An exposed tryptophan sits on a strand of this target, with arginines close by on the same sheet. A binder that settles here has to offer something flat or greasy to the ring and something acidic to the positive charges. The target is a toxin protein from Hyphomicrobiales, and the binder is a nanobody that reaches it mainly through its three CDR loops.

Target sequence: MLVNITGDSLSLHGFEWDELKRSVNVQKHGIDFTDAIRVFEDDRAISVRTYSGSDSVRWVTVGLVDGRLVAVIHAQRNDRTRIISARAARNEEHKVYGPP

Starting nanobody: QVQLVESGGGLVQAGGSLRLSCAASGNIPRGYTVGWYRQTPGSQRELVATISTLEGDDAGNTNYVDSVKGRFTISGDNAKNTVYLQMSSLKPEDTAVYYCNLEEYIGKGRKEYDYWGQGTQVTVSS

Backbone model:
């Protein structure tokens, strides 16, 4: 079941990403976007909206993927969620997420 | 519930500085974003700057609109549950009521908390 991160609709909206960025993310962080999207299945995940001075709104979602706490940076594009990057959670993000 | 109280506004000459404070109290969520907004009569509230408890892209956890970059700095003191907006090189165009806002989104894309302070007036004379 996919949930649109900007609303309540249970839409069939999928995920998207730049394939070059996906490859770079695996090289740099060891996390494939195809795995990172499972962060949205963590009922305890925490999402925070970040703002830019431009038109785009960005999000950081911190949650467990295969027992590891990851941070996924994403944006809403039309009916899809665009994955921008994914990385291991940092110390402060562990504190925010709290104990399992 | 969260209460937000702004302070630090006032009258200042162009080129001057002010520091606004947004003190939060109550049951403060672990993951949130605080934003400073400003509003002039007859206009919509305008985002000025944000600070998040989570880091975004490699640029960190703060963001600014272009009109204030290099002049305003947002910062937080987690021990005091307070967010600051340091305003420097103030211009008459910065005259507005400044509001702080606290937002939290729960997973599944649902916003659960949206709290606003009462506002503090900033007046920049030419």
């Amino acid at each position: 079941m996919l949930v649109n991160i900007t609303g309540d609709s249970l839409s069939l909206h999928g995920f998207e990403w730049d394939e070059l960025k996906r490859s770079v993310n695996v090289q740099k962080h060891g996390i494939d976007f195809t795995d990172a999207i499972r962060v949205f299945e963590d009922d305890r995940a925490i999402s925070v909206r970040t703002y830019s001075g431009s038109d785009s709104v960005r999000w950081v979602t911190v949650g467990l993927v295969d027992g590891r706490l990851v941070a996924v940076i994403h944006a809403q594009r039309n009916d899809r969620t665009r994955i921008i990057s994914a990385r291991a959670a940092r110390n402060e993000e562990h504190k925010v997420y709290g104990p399992p | 519930q969260v209460q937000l109280v702004e302070s630090g506004g006032g009258l200042v000459q162009a080129g001057g500085s002010l520091r606004l404070s947004c003190a939060a109290s109550g049951n403060i969520p672990r993951g949130y974003t605080v934003g400073w907004y400003r509003q002039t009569p007859g206009s919509q509230r305008e985002l000025v700057a944000t600070i998040s408890t989570l880091e975004g892209d490699d640029a960190g956890n703060t963001n600014y609109v272009d009109s204030v970059k290099g002049r305003f700095t947002i910062s937080g003191d987690n021990a005091k549950n307070t967010v600051y907006l340091q305003m420097s090189s103030l211009k008459p165009e910065d005259t507005a009521v400044y509001y702080c806002n606290l937002e939290e989104y729960i997973g599944k894309g649902r916003k659960e908390y949206d709290y606003w302070g009462q506002g503090t007036q900033v007046t920049v004379s030419s």

Residues are numbered sequentially along each chain. Every structure and outcome here is computed: the complexes are predicted and judged at their interfaces, not measured.

In the starting model, the nanobody's CDR2 lays Leu54 against the target's Val48, Val60, Val62 and Val96, while its CDR3 places Tyr105 against the target's Trp59 and Glu103 in a salt bridge with the target's Arg49. This is the first working design. Each mutant below is compared with the working design of the moment and replaces it only if it ranks better.

What happens if a CDR2 acid becomes a base, Asp57Lys? The binder's Asp57 forms a salt bridge with the target's Arg58.

Result: predicted affinity decreases, and the working design stays. The model does not settle where Lys57 goes. A likely reason is charge: lysine is positive, like the arginine it now faces.

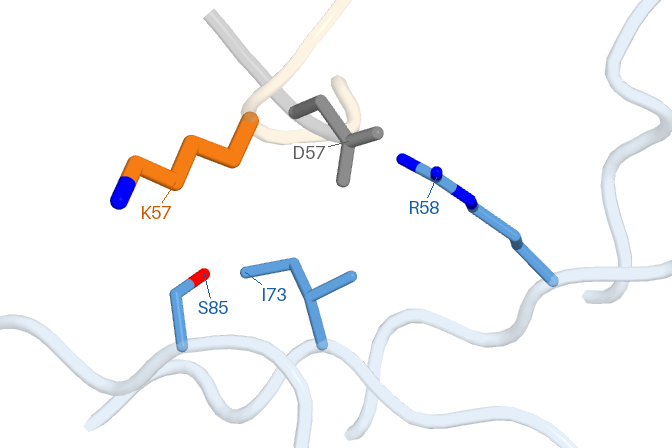
Asp57Lys in close-up, with the old side chain gray, the new one orange and the target's Arg58, Ile73 and Ser85 blue. Dashes in these pictures mark polar contacts in a single prediction; the text counts only contacts that most of the models share.

Can the tip of CDR1 be rebuilt with Arg30Pro + Gly31Ser? The binder's Arg30 hydrogen-bonds to the backbone of the target's Lys95 and lies against Val96; Gly31 only brushes the target's Ile46, Val48 and Val96.

Result: predicted binding is weaker, so neither edit is kept. Neither new residue is placed reliably. Proline cannot replace arginine's hydrogen bond, which may matter, but the edits come as a pair and the loss cannot be assigned to one.

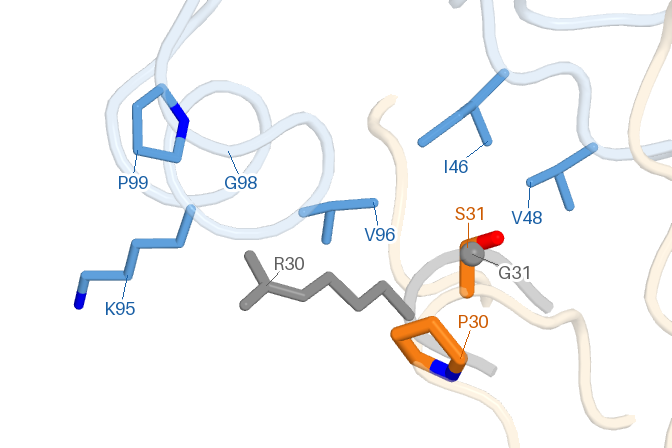
Arg30Pro + Gly31Ser beside the target's Ile46, Val48, Lys95, Val96, Gly98 and Pro99.

What if position 57 keeps nearly the same shape but loses its charge, as in Asp57Asn? The starting Asp57 still has its salt bridge with the target's Arg58.

Result: computed binding stays about level, and the working design is unchanged. Asn57 merely grazes the target's Tyr51. The salt bridge is gone at no clear cost, which suggests that it adds little in this pose.

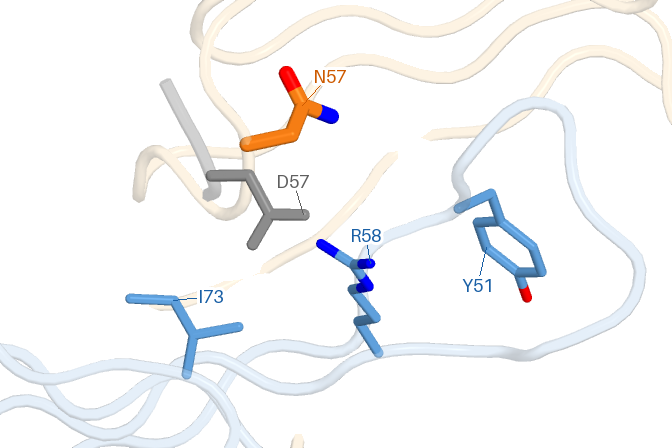
Asp57Asn beside the target's Tyr51, Arg58 and Ile73.

Does a greasy CDR1 residue combine well with a longer CDR2 acid, in Arg30Ile + Asp57Glu? The binder's Arg30 holds the backbone of the target's Lys95 and touches Val96, and Asp57 pairs with Arg58.

Result: predicted affinity decreases, and both edits are dropped. The positions of Ile30 and Glu57 are uncertain in the model, so the contacts do not explain the drop or say which edit causes it.

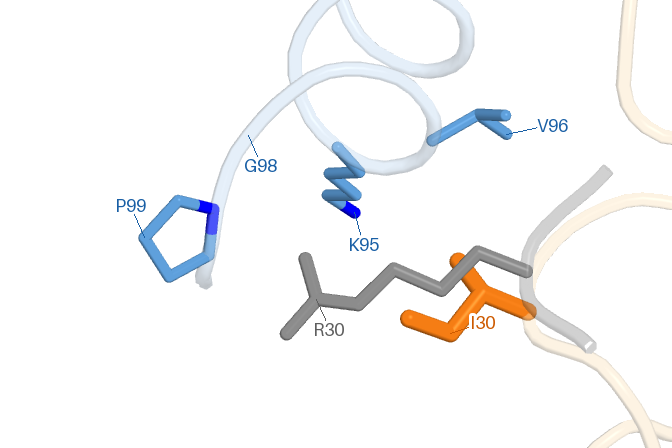
Arg30Ile, one edit of this mutant, beside the target's Lys95, Val96, Gly98 and Pro99.

Does a small methyl group matter in CDR3, at Gly109Ala? The binder's Gly109 has no lasting contact with the target.

Result: computed binding is essentially unchanged, and the working design stays. Ala109 has no dependable placement either. A tiny change at a residue that makes no steady contact would be expected to do little.

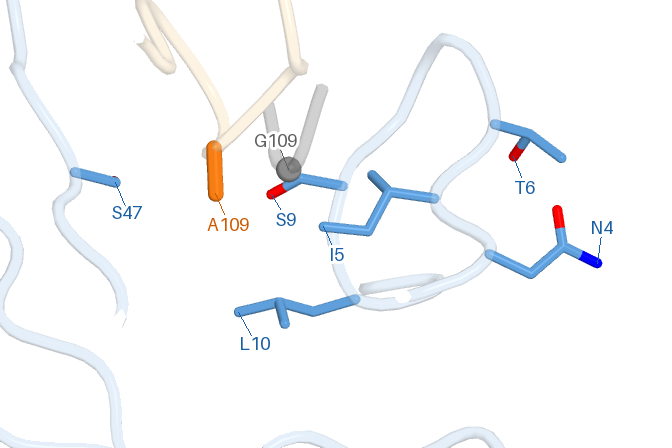
Gly109Ala, with the target's Asn4, Ile5, Thr6, Ser9, Leu10 and Ser47 drawn.

Next to it in CDR3, does it matter which positive side chain is used, as in Lys108Arg? The binder's Lys108 forms a salt bridge with the target's Asp43.

Result: predicted affinity increases, and Arg108 joins the working design. The pose shifts. Arg108 now hydrogen-bonds to the backbone of the target's Gly14 and to Thr81, lies against Phe15 and Phe40, and uses its own backbone to bond with Gln76. Elsewhere, the binder's Arg30 moves near the target's Arg44, and Glu55 loses a backbone bond to Arg87. Arginine's broader, flatter charged group can hydrogen-bond and stack at once, which probably helps.

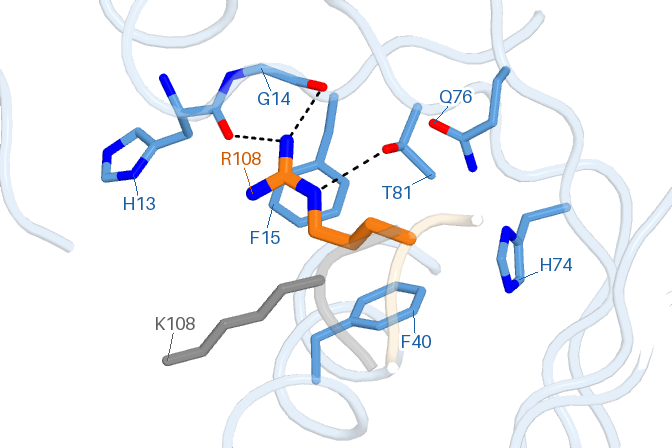
Lys108Arg, with the old binder laid onto the new pose, beside the target's His13, Gly14, Phe15, Phe40, His74, Gln76 and Thr81.

Does the central CDR3 aromatic need its hydroxyl? The mutant is Tyr105Phe + Asp114Asn. The binder's Tyr105 packs against the target's Ser47, Arg49 and Trp59 and hydrogen-bonds to Arg49; Asp114, at the far end of the loop, has no steady contact with the target.

Result: predicted binding is stronger, and both edits are carried forward. Phe105 keeps its packing partners and gains a backbone-to-backbone hydrogen bond with the target's Ser47. The pose shifts again: the binder's Gly107 pairs backbone to backbone with the target's Ala45, Arg108 rests on Glu41, Arg110 reaches Ser47, and Arg30 moves away from Arg44. The ring seems to matter more than the hydroxyl, though Asn114 may share the credit.

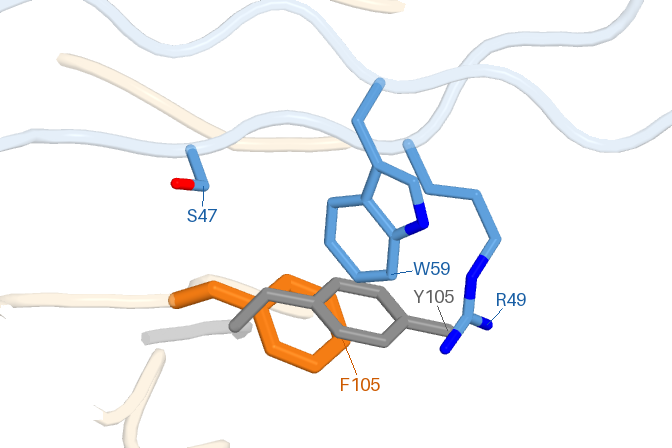
Tyr105Phe, one edit of this mutant, beside the target's Ser47, Arg49 and Trp59.

Can the acid facing the target's Arg49 be one carbon shorter, as in Glu103Asp? In the working design, Glu103 in CDR3 forms a salt bridge with that arginine.

Result: computed binding goes down sharply, and Glu103 stays. Asp103 still pairs with the target's Arg49 and packs against it, but the pose shifts: the binder's Asp57 trades its salt bridges with Arg87 and Arg90 for one with Arg58, and Phe105 no longer packs on Arg49. The shorter side chain perhaps keeps the charge pair only by pulling the binder out of place.

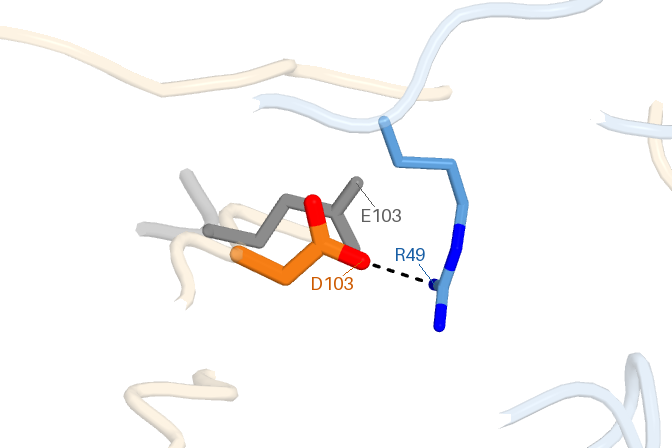
Glu103Asp beside the target's Arg49.

Is there room in CDR2 for a large ring at Ser52Trp? The binder's Ser52 hydrogen-bonds to the backbone of the target's Arg49.

Result: predicted affinity decreases greatly, and serine remains. The model gives no trustworthy position for Trp52. Size is the likely problem, since tryptophan is far bulkier than serine and cannot easily take its place.

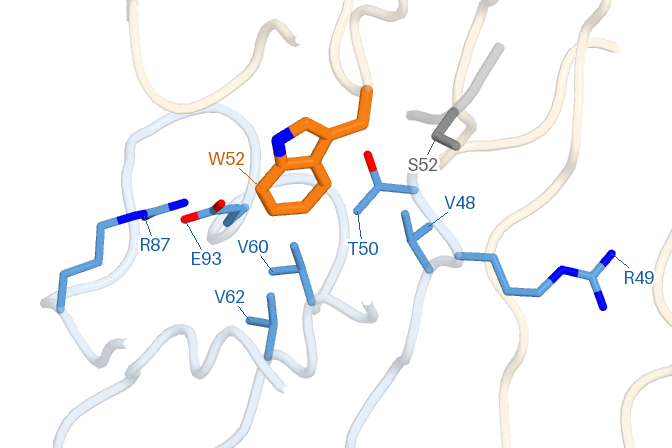
Ser52Trp beside the target's Val48, Arg49, Thr50, Val60, Val62, Arg87 and Glu93.

How much does the long arginine late in CDR3 contribute? Arg110Ser tests it. The binder's Arg110 lies against the target's Ser47, Trp59 and His74 and hydrogen-bonds to Gln76.

Result: predicted binding is far weaker, and Arg110 stays. Ser110 has no steady contact with the target. Phe105 also loses its backbone bond to the target's Ser47, and Arg108 its contact with Glu41, while the binder's Arg30 returns to the neighborhood of the like-charged Arg44. Serine is probably too short to do arginine's work.

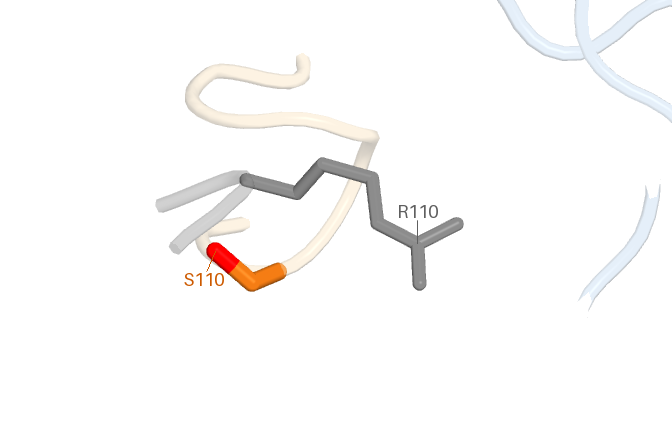
Arg110Ser, with the old binder laid onto the new pose and no target residue drawn.

Will the valine-lined patch accept a polar ring, Leu54His? The binder's Leu54, in CDR2, packs on the target's Val48, Val60 and Val96 and against Glu93.

Result: computed binding falls steeply, and leucine is kept. His54 finds no clear resting place. Histidine is more polar than leucine, so it is likely a poor match for the valines.

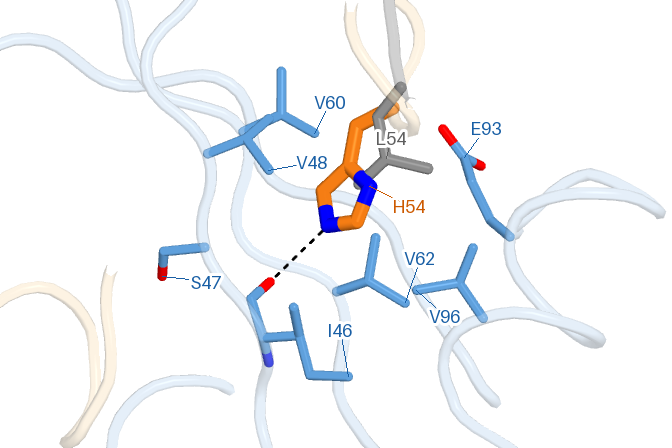
Leu54His beside the target's Ile46, Ser47, Val48, Val60, Val62, Glu93 and Val96.

Can two glycines become leucines, in Gly31Leu + Gly107Leu? The binder's Gly31, in CDR1, just skims the target's Ile46, Val48 and Val96; Gly107, in CDR3, pairs backbone to backbone with Ala45.

Result: predicted affinity decreases by a large margin, and both glycines stay. Neither leucine is placed with confidence. Added bulk where there was none may be the trouble, but the pair does not show at which site.

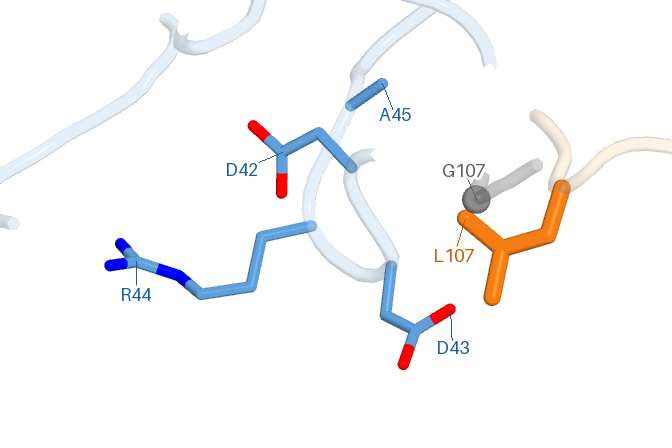
Gly107Leu, one edit of this mutant, laid onto the earlier pose beside the target's Asp42, Asp43, Arg44 and Ala45.

What does a greasy side chain do at another glycine, Gly56Leu? The binder's Gly56, in CDR2, makes only glancing contact with the target's Thr50 and Val60.

Result: predicted affinity increases, and Leu56 enters the working design. It packs on the target's Thr50, Arg58, Trp59 and Val60. The binder's Thr33 now lies on Tyr51, Glu103 hydrogen-bonds to Tyr51 and Asn63 to Ser52, while Ser52 gives up its bond to the backbone of Arg49. Leucine probably gains by covering greasy surface that glycine leaves open.

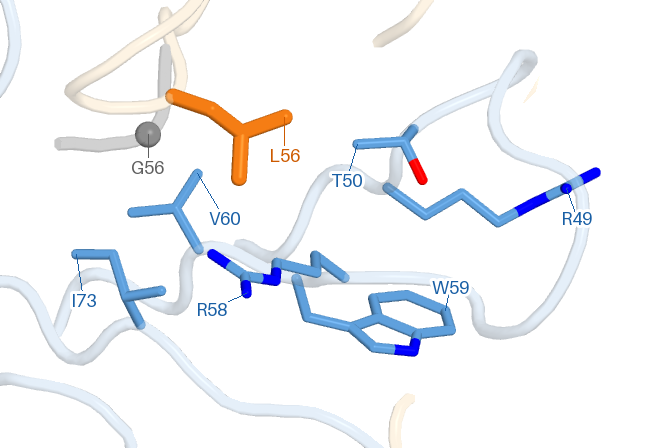
Gly56Leu beside the target's Arg49, Thr50, Arg58, Trp59, Val60 and Ile73.

If position 110 keeps its bulk but not its charge, is that enough? The mutant is Arg110Leu. The binder's Arg110 packs on the target's Ser47, Trp59 and His74 and hydrogen-bonds to His74 and Gln76.

Result: predicted binding is weaker, and arginine stays. Leu110 still packs on the target's Trp59, but the other contacts go. Leucine's side chain cannot hydrogen-bond, which fits the loss.

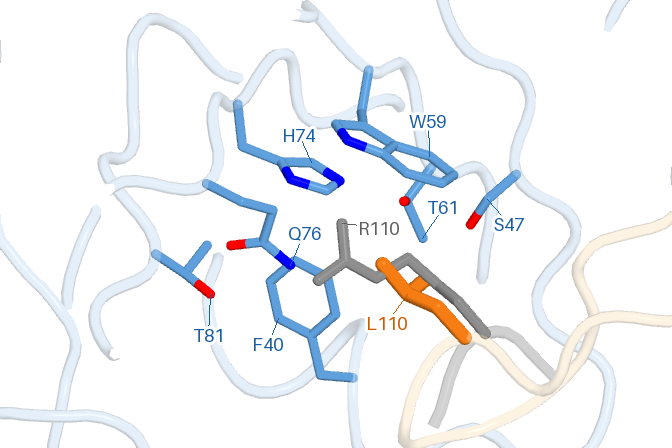
Arg110Leu beside the target's Phe40, Ser47, Trp59, Thr61, His74, Gln76 and Thr81.

Does a greasy neighbor change the picture for a shorter acid, in Glu103Asp + Glu104Met? The binder's Glu103 has a salt bridge with the target's Arg49 and both packs on and hydrogen-bonds to Tyr51; Glu104 has no steady contact.

Result: computed binding goes down markedly, and neither edit is kept. Asp103 holds the salt bridge but loses Tyr51, and Met104 barely reaches the target's Ile46 and Ser47. The pose shifts, and Leu56 comes off Trp59. Asp103's shorter reach may explain the lost Tyr51 contact, though Met104 could also contribute.

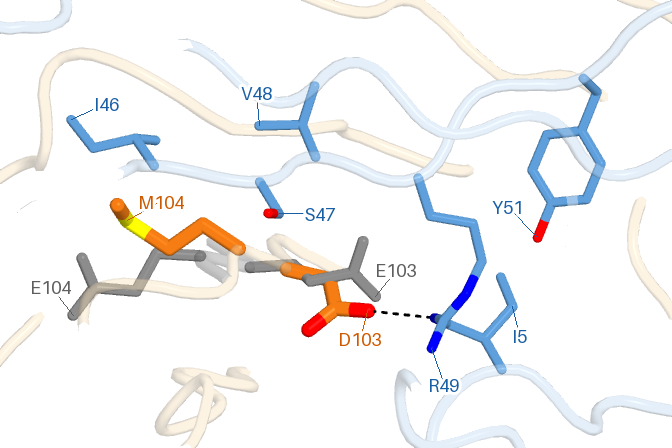
Glu103Asp + Glu104Met beside the target's Ile5, Ile46, Ser47, Val48, Arg49 and Tyr51.

Can CDR2 take a rigid residue, in Thr53Ser + Asp57Pro? The binder's Thr53 lightly touches the target's Val96; Asp57 now packs on Ile73 and forms salt bridges with Arg87 and Arg90.

Result: predicted affinity drops heavily, and both edits are rejected. Pro57 keeps its place on the target's Ile73, and Ser53 touches Val48 and Val96 only lightly. The pose shifts, and Leu56 leaves Trp59. Proline has no charge to offer the arginines, a probable factor, but the paired edits are not separated.

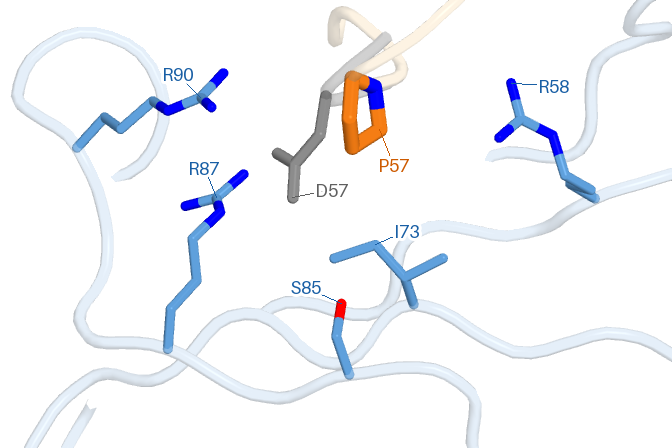
Asp57Pro, one edit of this mutant, beside the target's Arg58, Ile73, Ser85, Arg87 and Arg90.

With Leu56 in place, how does Glu103Asp fare alone? The binder's Glu103 still serves both the target's Arg49 and Tyr51.

Result: predicted binding is much weaker, and glutamate stays. This time the model cannot place Asp103 with confidence. Its shorter side chain is again the simplest explanation.

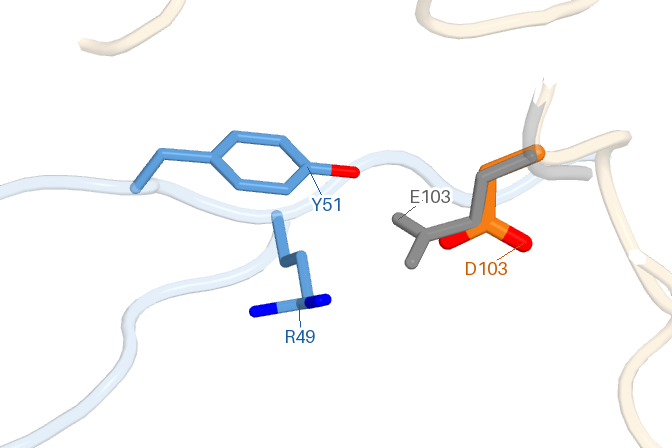
Glu103Asp, laid onto the earlier pose, beside the target's Arg49 and Tyr51.

Can CDR3 carry an acid at Gly107Asp? The binder's Gly107 pairs backbone to backbone with the target's Ala45.

Result: computed binding goes down severely, and glycine stays. Asp107 keeps no steady contact with the target, the pose shifts, and Leu56 loses Trp59. The target's Asp42 and Asp43 are close by, so a further negative charge is probably unwelcome.

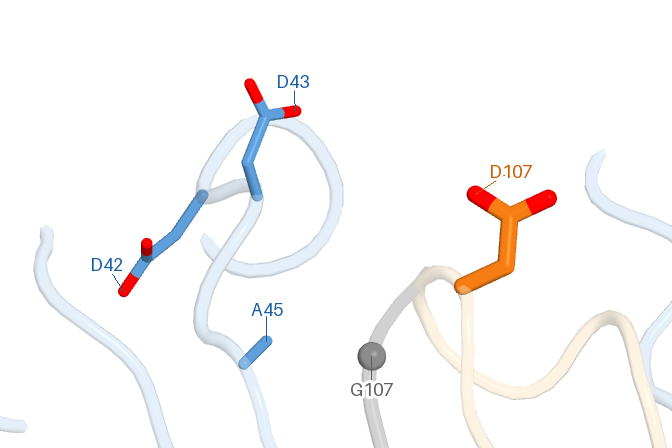
Gly107Asp beside the target's Asp42, Asp43 and Ala45.

The best design overall is therefore the working design with Lys108Arg, Tyr105Phe, Asp114Asn and Gly56Leu. Its predicted binding is far stronger than the starting nanobody's, and its modelled interface is confident.

Final nanobody: QVQLVESGGGLVQAGGSLRLSCAASGNIPRGYTVGWYRQTPGSQRELVATISTLELDDAGNTNYVDSVKGRFTISGDNAKNTVYLQMSSLKPEDTAVYYCNLEEFIGRGRKEYNYWGQGTQVTVSS

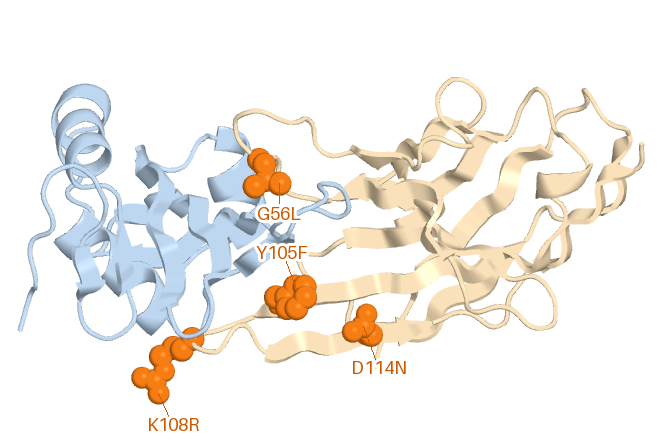
The whole final complex, with the target pale blue, the binder pale orange and the side chains that differ from the start shown as orange spheres.

What does this target want from a binder? The predictions favor an aromatic residue at binder position 105, against the target's Trp59 and Arg49; phenylalanine looks good there, though it was tried only together with Asp114Asn. They favor leucine at 54, on the valine patch, and at 56, beside Trp59. At 103 they favor the full length of glutamate, which reaches both Arg49 and Tyr51; aspartate falls far behind each time, even where the salt bridge survives. Arginine suits 108, near the target's acidic Glu41 and Asp43, and 110, where it can both pack and hydrogen-bond.

At 52, a small serine is favored over tryptophan. At 107, glycine is favored over aspartate, and probably over leucine, which was tried only in a pair. At 57, lysine is best avoided; asparagine made little difference in the starting pose, but aspartate later pairs with Arg87 and Arg90, and the verdicts on glutamate and proline are clouded by companion edits. So are those on Arg30 and Gly31, where keeping the original residues is only the cautious choice.